Q: What are the two sequences?

A: The target is a DUF2799 domain-containing protein from Gammaproteobacteria.

Q: So the target reads: MKRIFFLLTIFIIAGCASQNDFPDSANTQAWQVYGQERAEKGFVEHTKQDLIKQSGLGTLNDEAIKAYRQGYLIGQKQYCSQNASWLGSTGQAYRGICDNIDPFFRQDYMSGVQSHADSL

And the starting nanobody reads: QGQLVESGGGLVQPGGSLRLSCADAGDFFSTFLMAWYRQAPGKERELVARITSGGNTGYADFVKGRFTISRDNAKSTLYLQMNSLKPEDTAMYYCARLNIGVATLDHNFYWGQGTRVTVSA

A model of the two together, with the target as the first chain:
């Protein structure tokens, strides 16, 4: 019973953590879309080293990295324009990606978190 | 052109009201996060209120309930309605626009010249 449960947990974690969804290194437009979608989901921006390591490419050209960062900034602007209090009030995670762009986003998020806790 | 021009400052008695305006002469006003900052003599500039491109507002704790930030995208104008003014609100008030440079991979605030608000008996 413990071994079966352990195998199911590993199977689920491996399926969620291992991603081969990175764009082709030559497709700068796909890297821009990837970066934008990542920021729109509220995830922290990959470093250059993380992109190279996780992509499995060994190298990643500067245009793809730049396209990723440009896309991320576009998505970050969109993500940080949402209602941060609503984000907190619905129990959604905030990973801090707006802290340097919107000086009140974290405060509004935390107010929403407090409202969520009070309603439980 | 991306100038920000504040207006509506002046001398007012405690408990009075003022409405500040900030006209953005540049393009794409509706896409920017906009903010009001203030600086009292001898103090650091401090955030008063902000409004996102999506219309979401936030206020500093000292403002609670007395000020309202708003925007009119058709007129490219940011507003600050200031009610129940106190002597502590005496400061130069600055309009700020968050510029995000996608091509240059940077972001910064662009500042207006400011409008003076004086609250005294």
């Amino acid at each position: 019973m413990k071994r079966i449960f352990f195998l199911l947990t590993i199977f689920i974690i491996a399926g969620c953590a291992s991603q081969n969804d990175f764009p082709d290194s030559a497709n700068t437009q796909a890297w821009q879309v990837y970066g934008q979608e990542r920021a729109e989901k509220g995830f922290v921006e990959h470093t250059k080293q993380d992109l190279i390591k996780q992509s499995g490419l060994g190298t990643l050209n500067d245009e793809a990295i730049k396209a990723y960062r440009q896309g991320y900034l576009i998505g970050q602007k969109q993500y940080c324009s949402q209602n941060a209090s609503w984000l907190g009030s619905t129990g959604q995670a905030y990973r801090g990606i707006c802290d340097n762009i919107d000086p009140f986003f974290r405060q509004d998020y935390m107010s929403g978190v407090q409202s969520h806790a009070d309603s439980l | 052109q991306g100038q920000l021009v504040e207006s509506g400052g002046g001398l007012v008695q405690p408990g009075g009201s003022l409405r500040l305006s900030c006209a953005d002469a540049g393009d794409f006003f509706s896409t920017f996060l906009m903010a009001w900052y203030r600086q009292a003599p001898g103090k650091e500039r401090e955030l008063v209120a902000r409004i996102t491109s999506g219309g979401n507002t936030g206020y500093a704790d000292f403002v609670k309930g007395r000020f309202t930030i708003s925007r009119d995208n058709a007129k490219s104008t940011l507003y600050l309605q200031m009610n129940s003014l106190k002597p502590e609100d005496t400061a130069m008030y600055y309009c700020a626009r968050l510029n995000i440079g996608v091509a240059t991979l940077d972001h910064n605030f662009y500042w207006g010249q400011g409008t003076r608000v004086t609250v005294s008996a």

Where do they meet?

A: The nanobody's CDR3 lies along a target helix from R69 to K77, while its CDR2 and neighboring residues cover the target's N100 to F104 loop and nearby D108. Numbering is sequential along each chain, not by an antibody scheme. All structures and binding effects here come from prediction, not from experiment.

Q: Each step mutates the parent, the best design so far. What does H107I do in CDR3?

A: It is predicted to impair binding severely. The histidine hydrogen-bonds to the backbone of target N100, which an isoleucine side chain cannot do. That loss may be the cause, but the variant has no reliable placement to inspect.

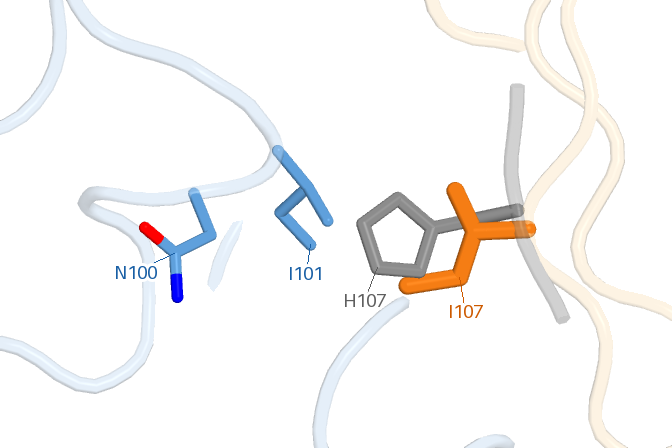
H107I near target N100 and I101, with the old side chain gray, the new one orange and target residues blue. In every panel, a dashed line is a polar contact in that particular model; the text goes by what most predictions agree on, which may be fewer bonds.

Q: What about G58S in CDR2?

A: Computed binding goes down sharply. The glycine just grazes target F104, and with serine the binding mode is uncertain. There may be no room for a side chain here.

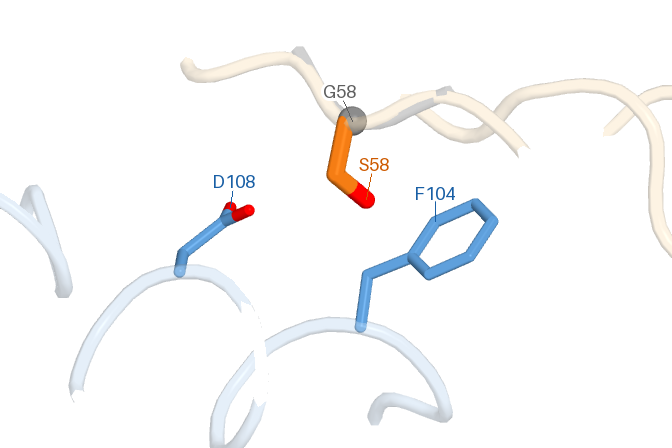
G58S overlaid on the parent's pose, beside target F104 and D108.

Q: And G101D in CDR3?

A: It comes out ahead in the prediction and becomes the parent. Both residues only brush target L73, so the contacts don't explain the gain. Replacing a flexible glycine might steady the loop.

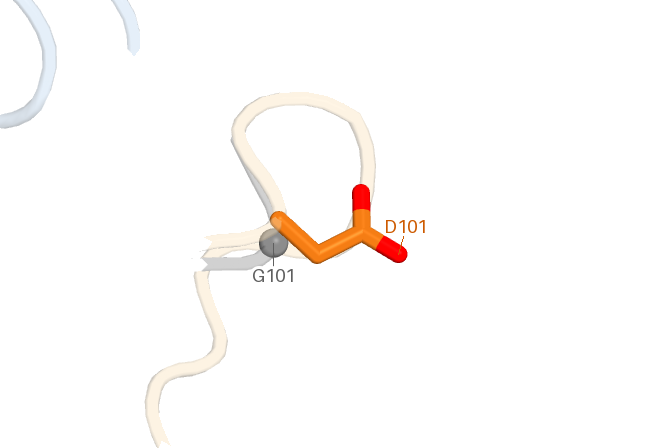
G101D, with no target residue near enough to draw.

Q: How does Y59T in CDR2 fare?

A: Predicted binding is essentially unchanged, so the parent keeps tyrosine. Either residue only skims target F104 and Q107, suggesting that the ring contributes little.

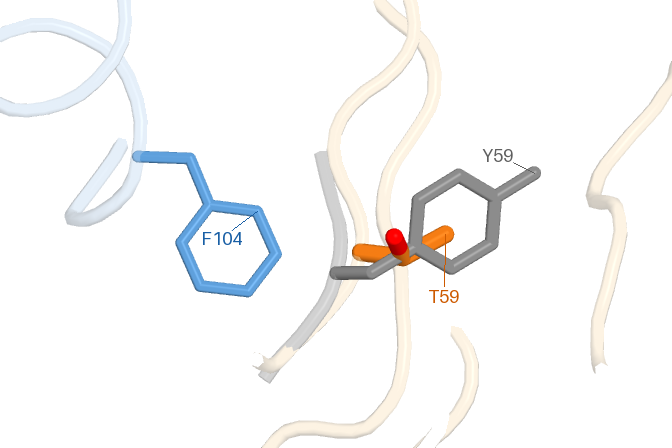
Y59T beside target F104.

Q: What happens with H107I on the parent carrying G101D?

A: Here it is predicted to improve binding, and it is kept. In this parent the histidine rests against target I101, without its earlier hydrogen bond. Isoleucine reaches both L73 and I101 of the target, a nonpolar pair suited to it, and the backbone of binder A103 gains a hydrogen bond to target Q70. Only G101D separates the two attempts, so it may shift the loop into a setting that favors isoleucine.

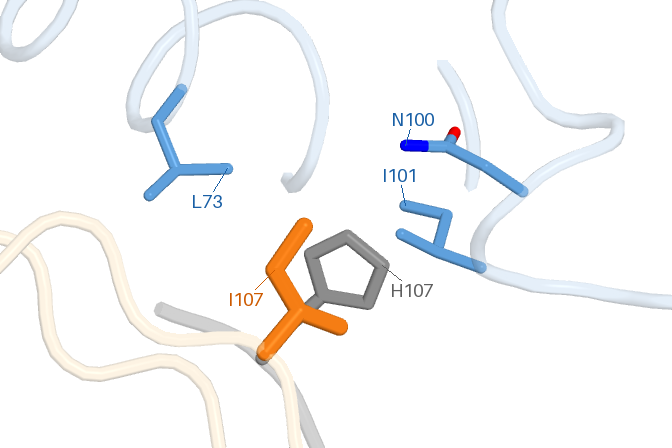
H107I among target L73, N100 and I101.

Q: What does L105P do in CDR3?

A: The variant is expected to be a much weaker binder. Leucine lies against target R69 and Q70, whereas the proline variant cannot be placed with confidence. Proline has less reach and restricts the backbone, and either could matter.

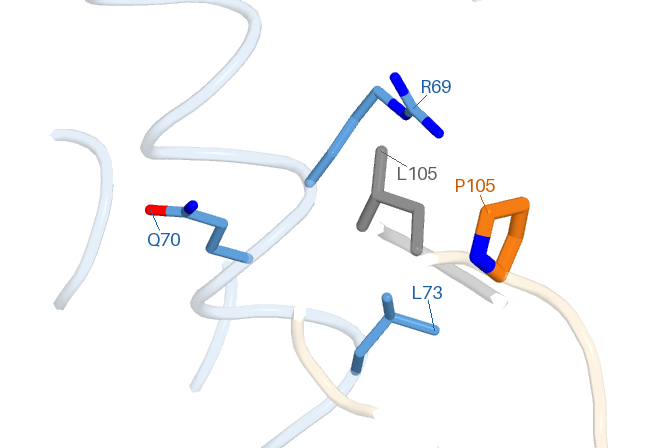
L105P near target R69, Q70 and L73.

Q: And I100T, in the same loop?

A: It is computed to be strongly unfavorable. Isoleucine packs against target L73 and K77, while threonine hardly reaches K77. A hydrogen bond from binder N56 to target N83 also disappears. A smaller, polar side chain probably covers the leucine and the lysine's hydrocarbon stem poorly.

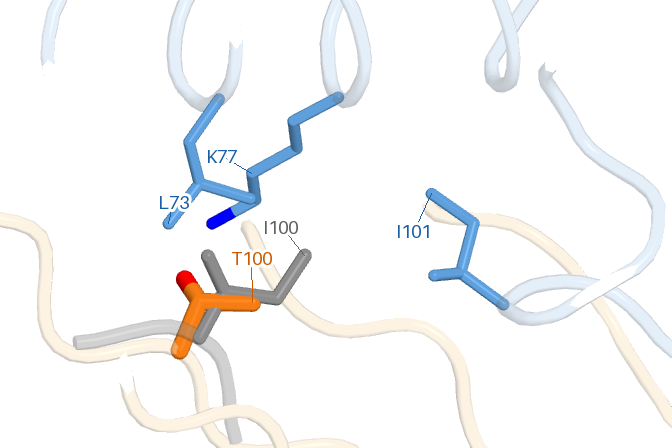
I100T with target L73, K77 and I101.

Q: What is the effect of T104G in CDR3?

A: It comes out behind in the prediction. Neither residue makes lasting contact with the target, but the backbone of binder V102 loses its hydrogen bond to target Q70, even as binder L105 picks up target L73. The effect looks indirect, perhaps through a looser loop.

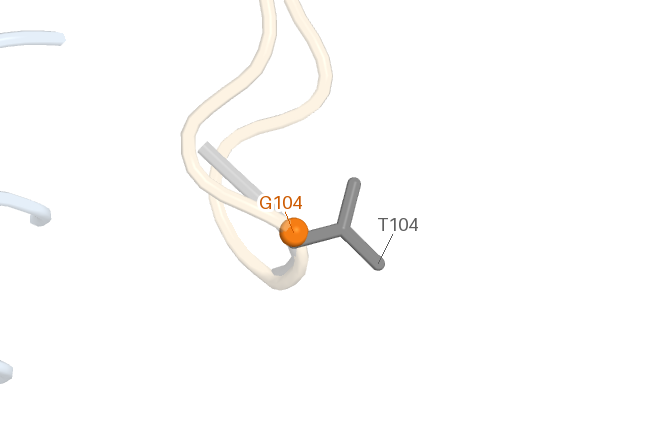
T104G, with no target residue within drawing range.

Q: How about R50K in CDR2?

A: Computed binding drops steeply. Arginine sits against target D102 and F104 and forms salt bridges with target D102 and D108. Lysine keeps the charge, yet yields no dependable complex. Its single amino group probably cannot span both acids as arginine's broad guanidinium does.

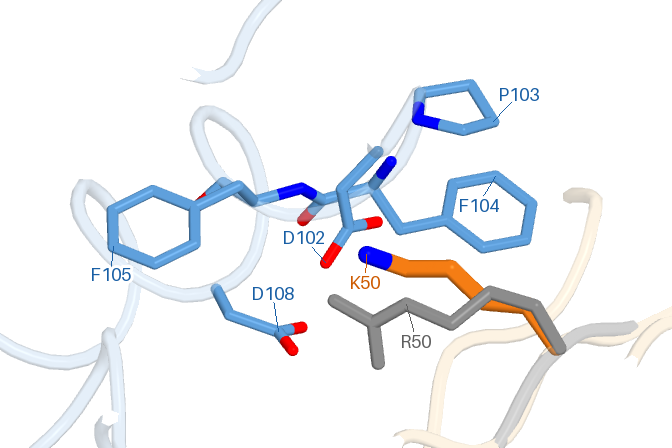
R50K overlaid on the parent's pose, near target D102, F104 and D108.

Q: What comes of V102P in CDR3?

A: It is predicted to impair binding greatly, leaving the pose unresolved. Valine touches target Q70 and I74, and its backbone hydrogen-bonds to that glutamine. Proline lacks a backbone NH and limits loop shape, which could disrupt this arrangement.

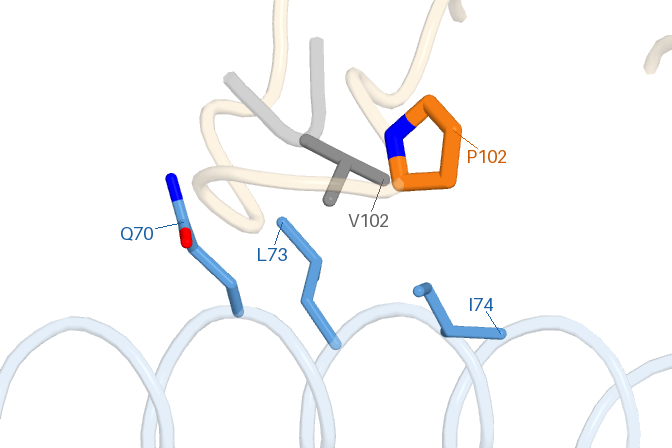
V102P overlaid on the parent's pose, beside target Q70, L73 and I74.

Q: And R50M?

A: It falls far behind in the prediction, with no trustworthy placement. Methionine is long but neutral, so it cannot replace the salt bridges to target D102 and D108. Length alone appears insufficient.

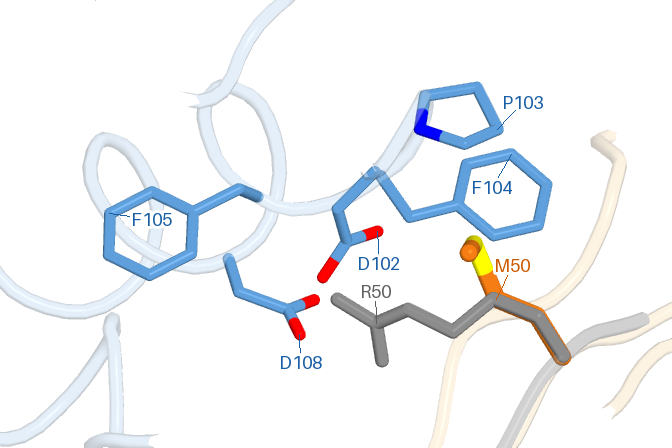
R50M superimposed on the parent's pose, near target D102, F104 and D108.

Q: What does G58A give?

A: A far weaker binder is expected. Glycine's light touch on target F104 gives way to an uncertain pose, as with serine. Since even a methyl group is costly, the position probably needs glycine's small size or backbone freedom.

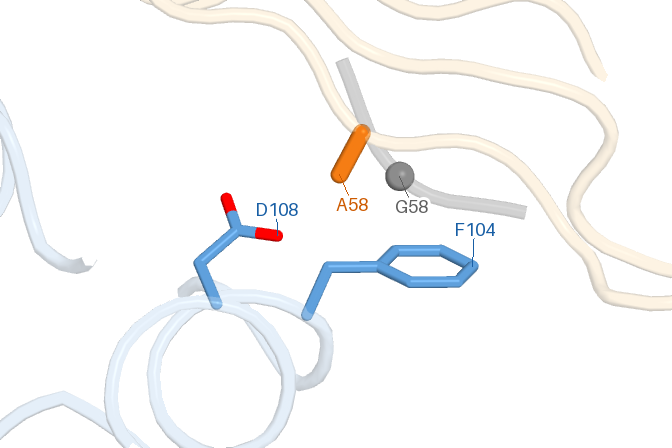
G58A beside target F104 and D108.

Q: How does R50N compare with the parent?

A: It is computed to be highly unfavorable, and no clear binding mode emerges. Asparagine is polar but short and uncharged. Together with lysine and methionine, it suggests that target D102 and D108 call for arginine's reach, charge and shape combined.

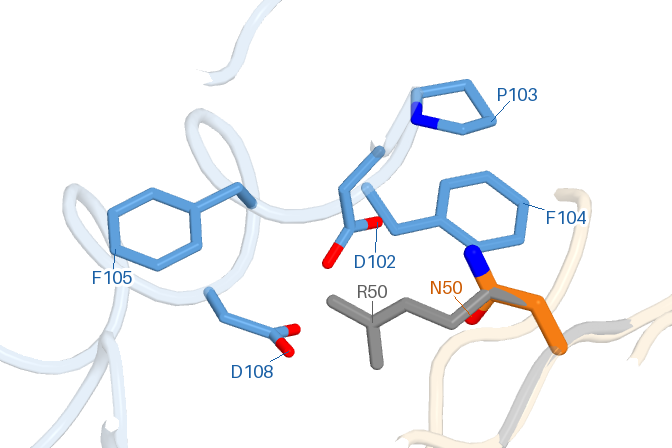
R50N placed on the parent's pose, near target D102, F104 and D108.

Q: What about I100L?

A: Computed binding goes down by a wide margin. Leucine keeps the packing against target K77 but loses target L73, and binder N56 again loses its hydrogen bond to target N83. Threonine has isoleucine's branching near the backbone and leucine has its hydrophobic bulk, so the site seems to need both.

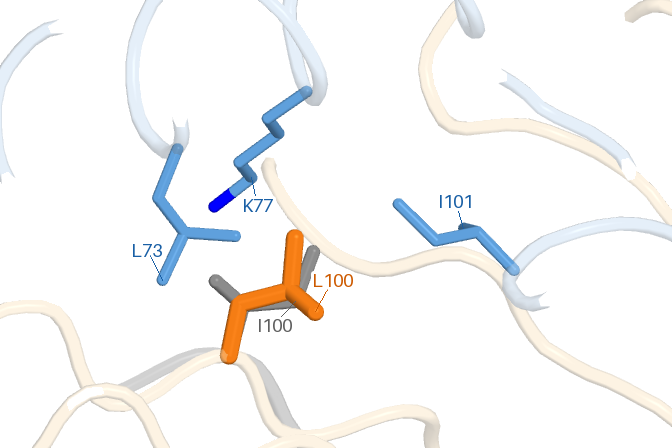
I100L with target L73, K77 and I101.

Q: And F109W in CDR3?

A: It is predicted to improve binding and joins the parent. Phenylalanine has no consistent contact, whereas tryptophan rests on target P103, plausibly because its larger aromatic face reaches the proline ring. Elsewhere, the backbone of binder Y59 gains a hydrogen bond to target Q107, binder I100 meets target I101, and binder V102 meets target L73.

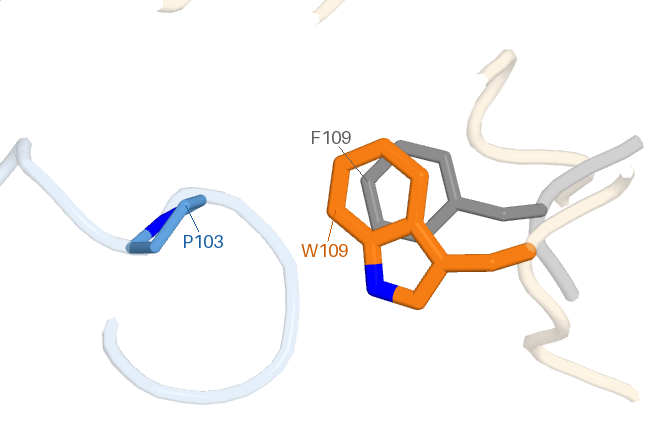
F109W beside target P103.

Q: What does D101I do in CDR3?

A: It comes out about level in the prediction, so aspartate stays. Both residues merely graze target L73. The earlier gain at this position may therefore owe more to replacing glycine than to adding charge.

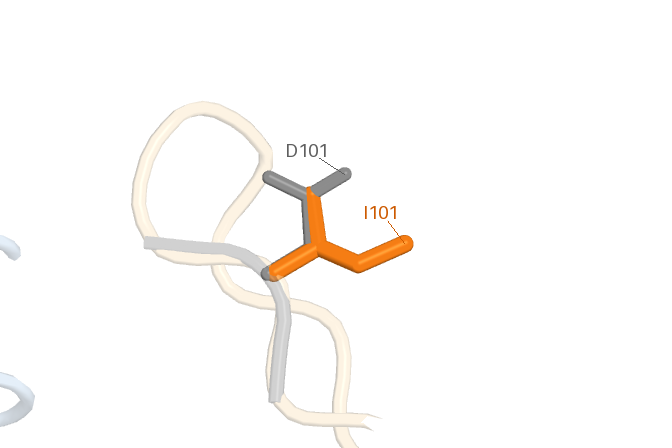
D101I, with no target residue close enough to show.

Q: Which design is best overall?

A: The one carrying G101D/H107I/F109W. It is expected to be a much stronger binder than the start, and its interface is predicted with confidence.

Its sequence is: QGQLVESGGGLVQPGGSLRLSCADAGDFFSTFLMAWYRQAPGKERELVARITSGGNTGYADFVKGRFTISRDNAKSTLYLQMNSLKPEDTAMYYCARLNIDVATLDINWYWGQGTRVTVSA

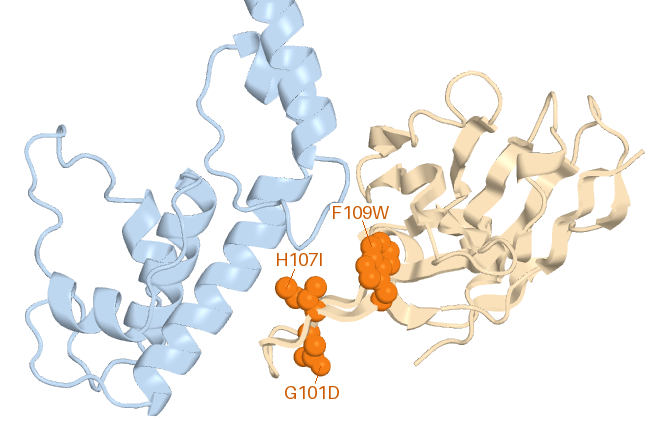
The whole final complex, with the target pale blue, the binder pale orange and side chains that differ from the start as orange spheres.

Q: What does this target want from a binder?

A: At the target's loop and the adjoining helix, the predictions favor binder R50 between the acidic D102 and D108, glycine at binder position 58, and tryptophan at 109 against target P103. Binder L33, L47 and L98 also cover that loop, and N56 bonds to target N83, though no step probes those four.

Along the target's R69 to K77 helix, they favor nonpolar CDR3 side chains of the proper shape. Isoleucines at binder 100 and 107 bridge target L73 and I101, the one at 107 helping only once G101D is present. Binder V102 and L105 lie against target Q70, which also hydrogen-bonds to the backbone of binder V102 and A103. Binder positions 59 and 101 tolerate some change of side chain.

The predictions argue against proline at binder 102 or 105, glycine at 101 or 104, and even a small side chain at 58. They also disfavor replacing binder R50 or I100, even with residues as similar as lysine and leucine.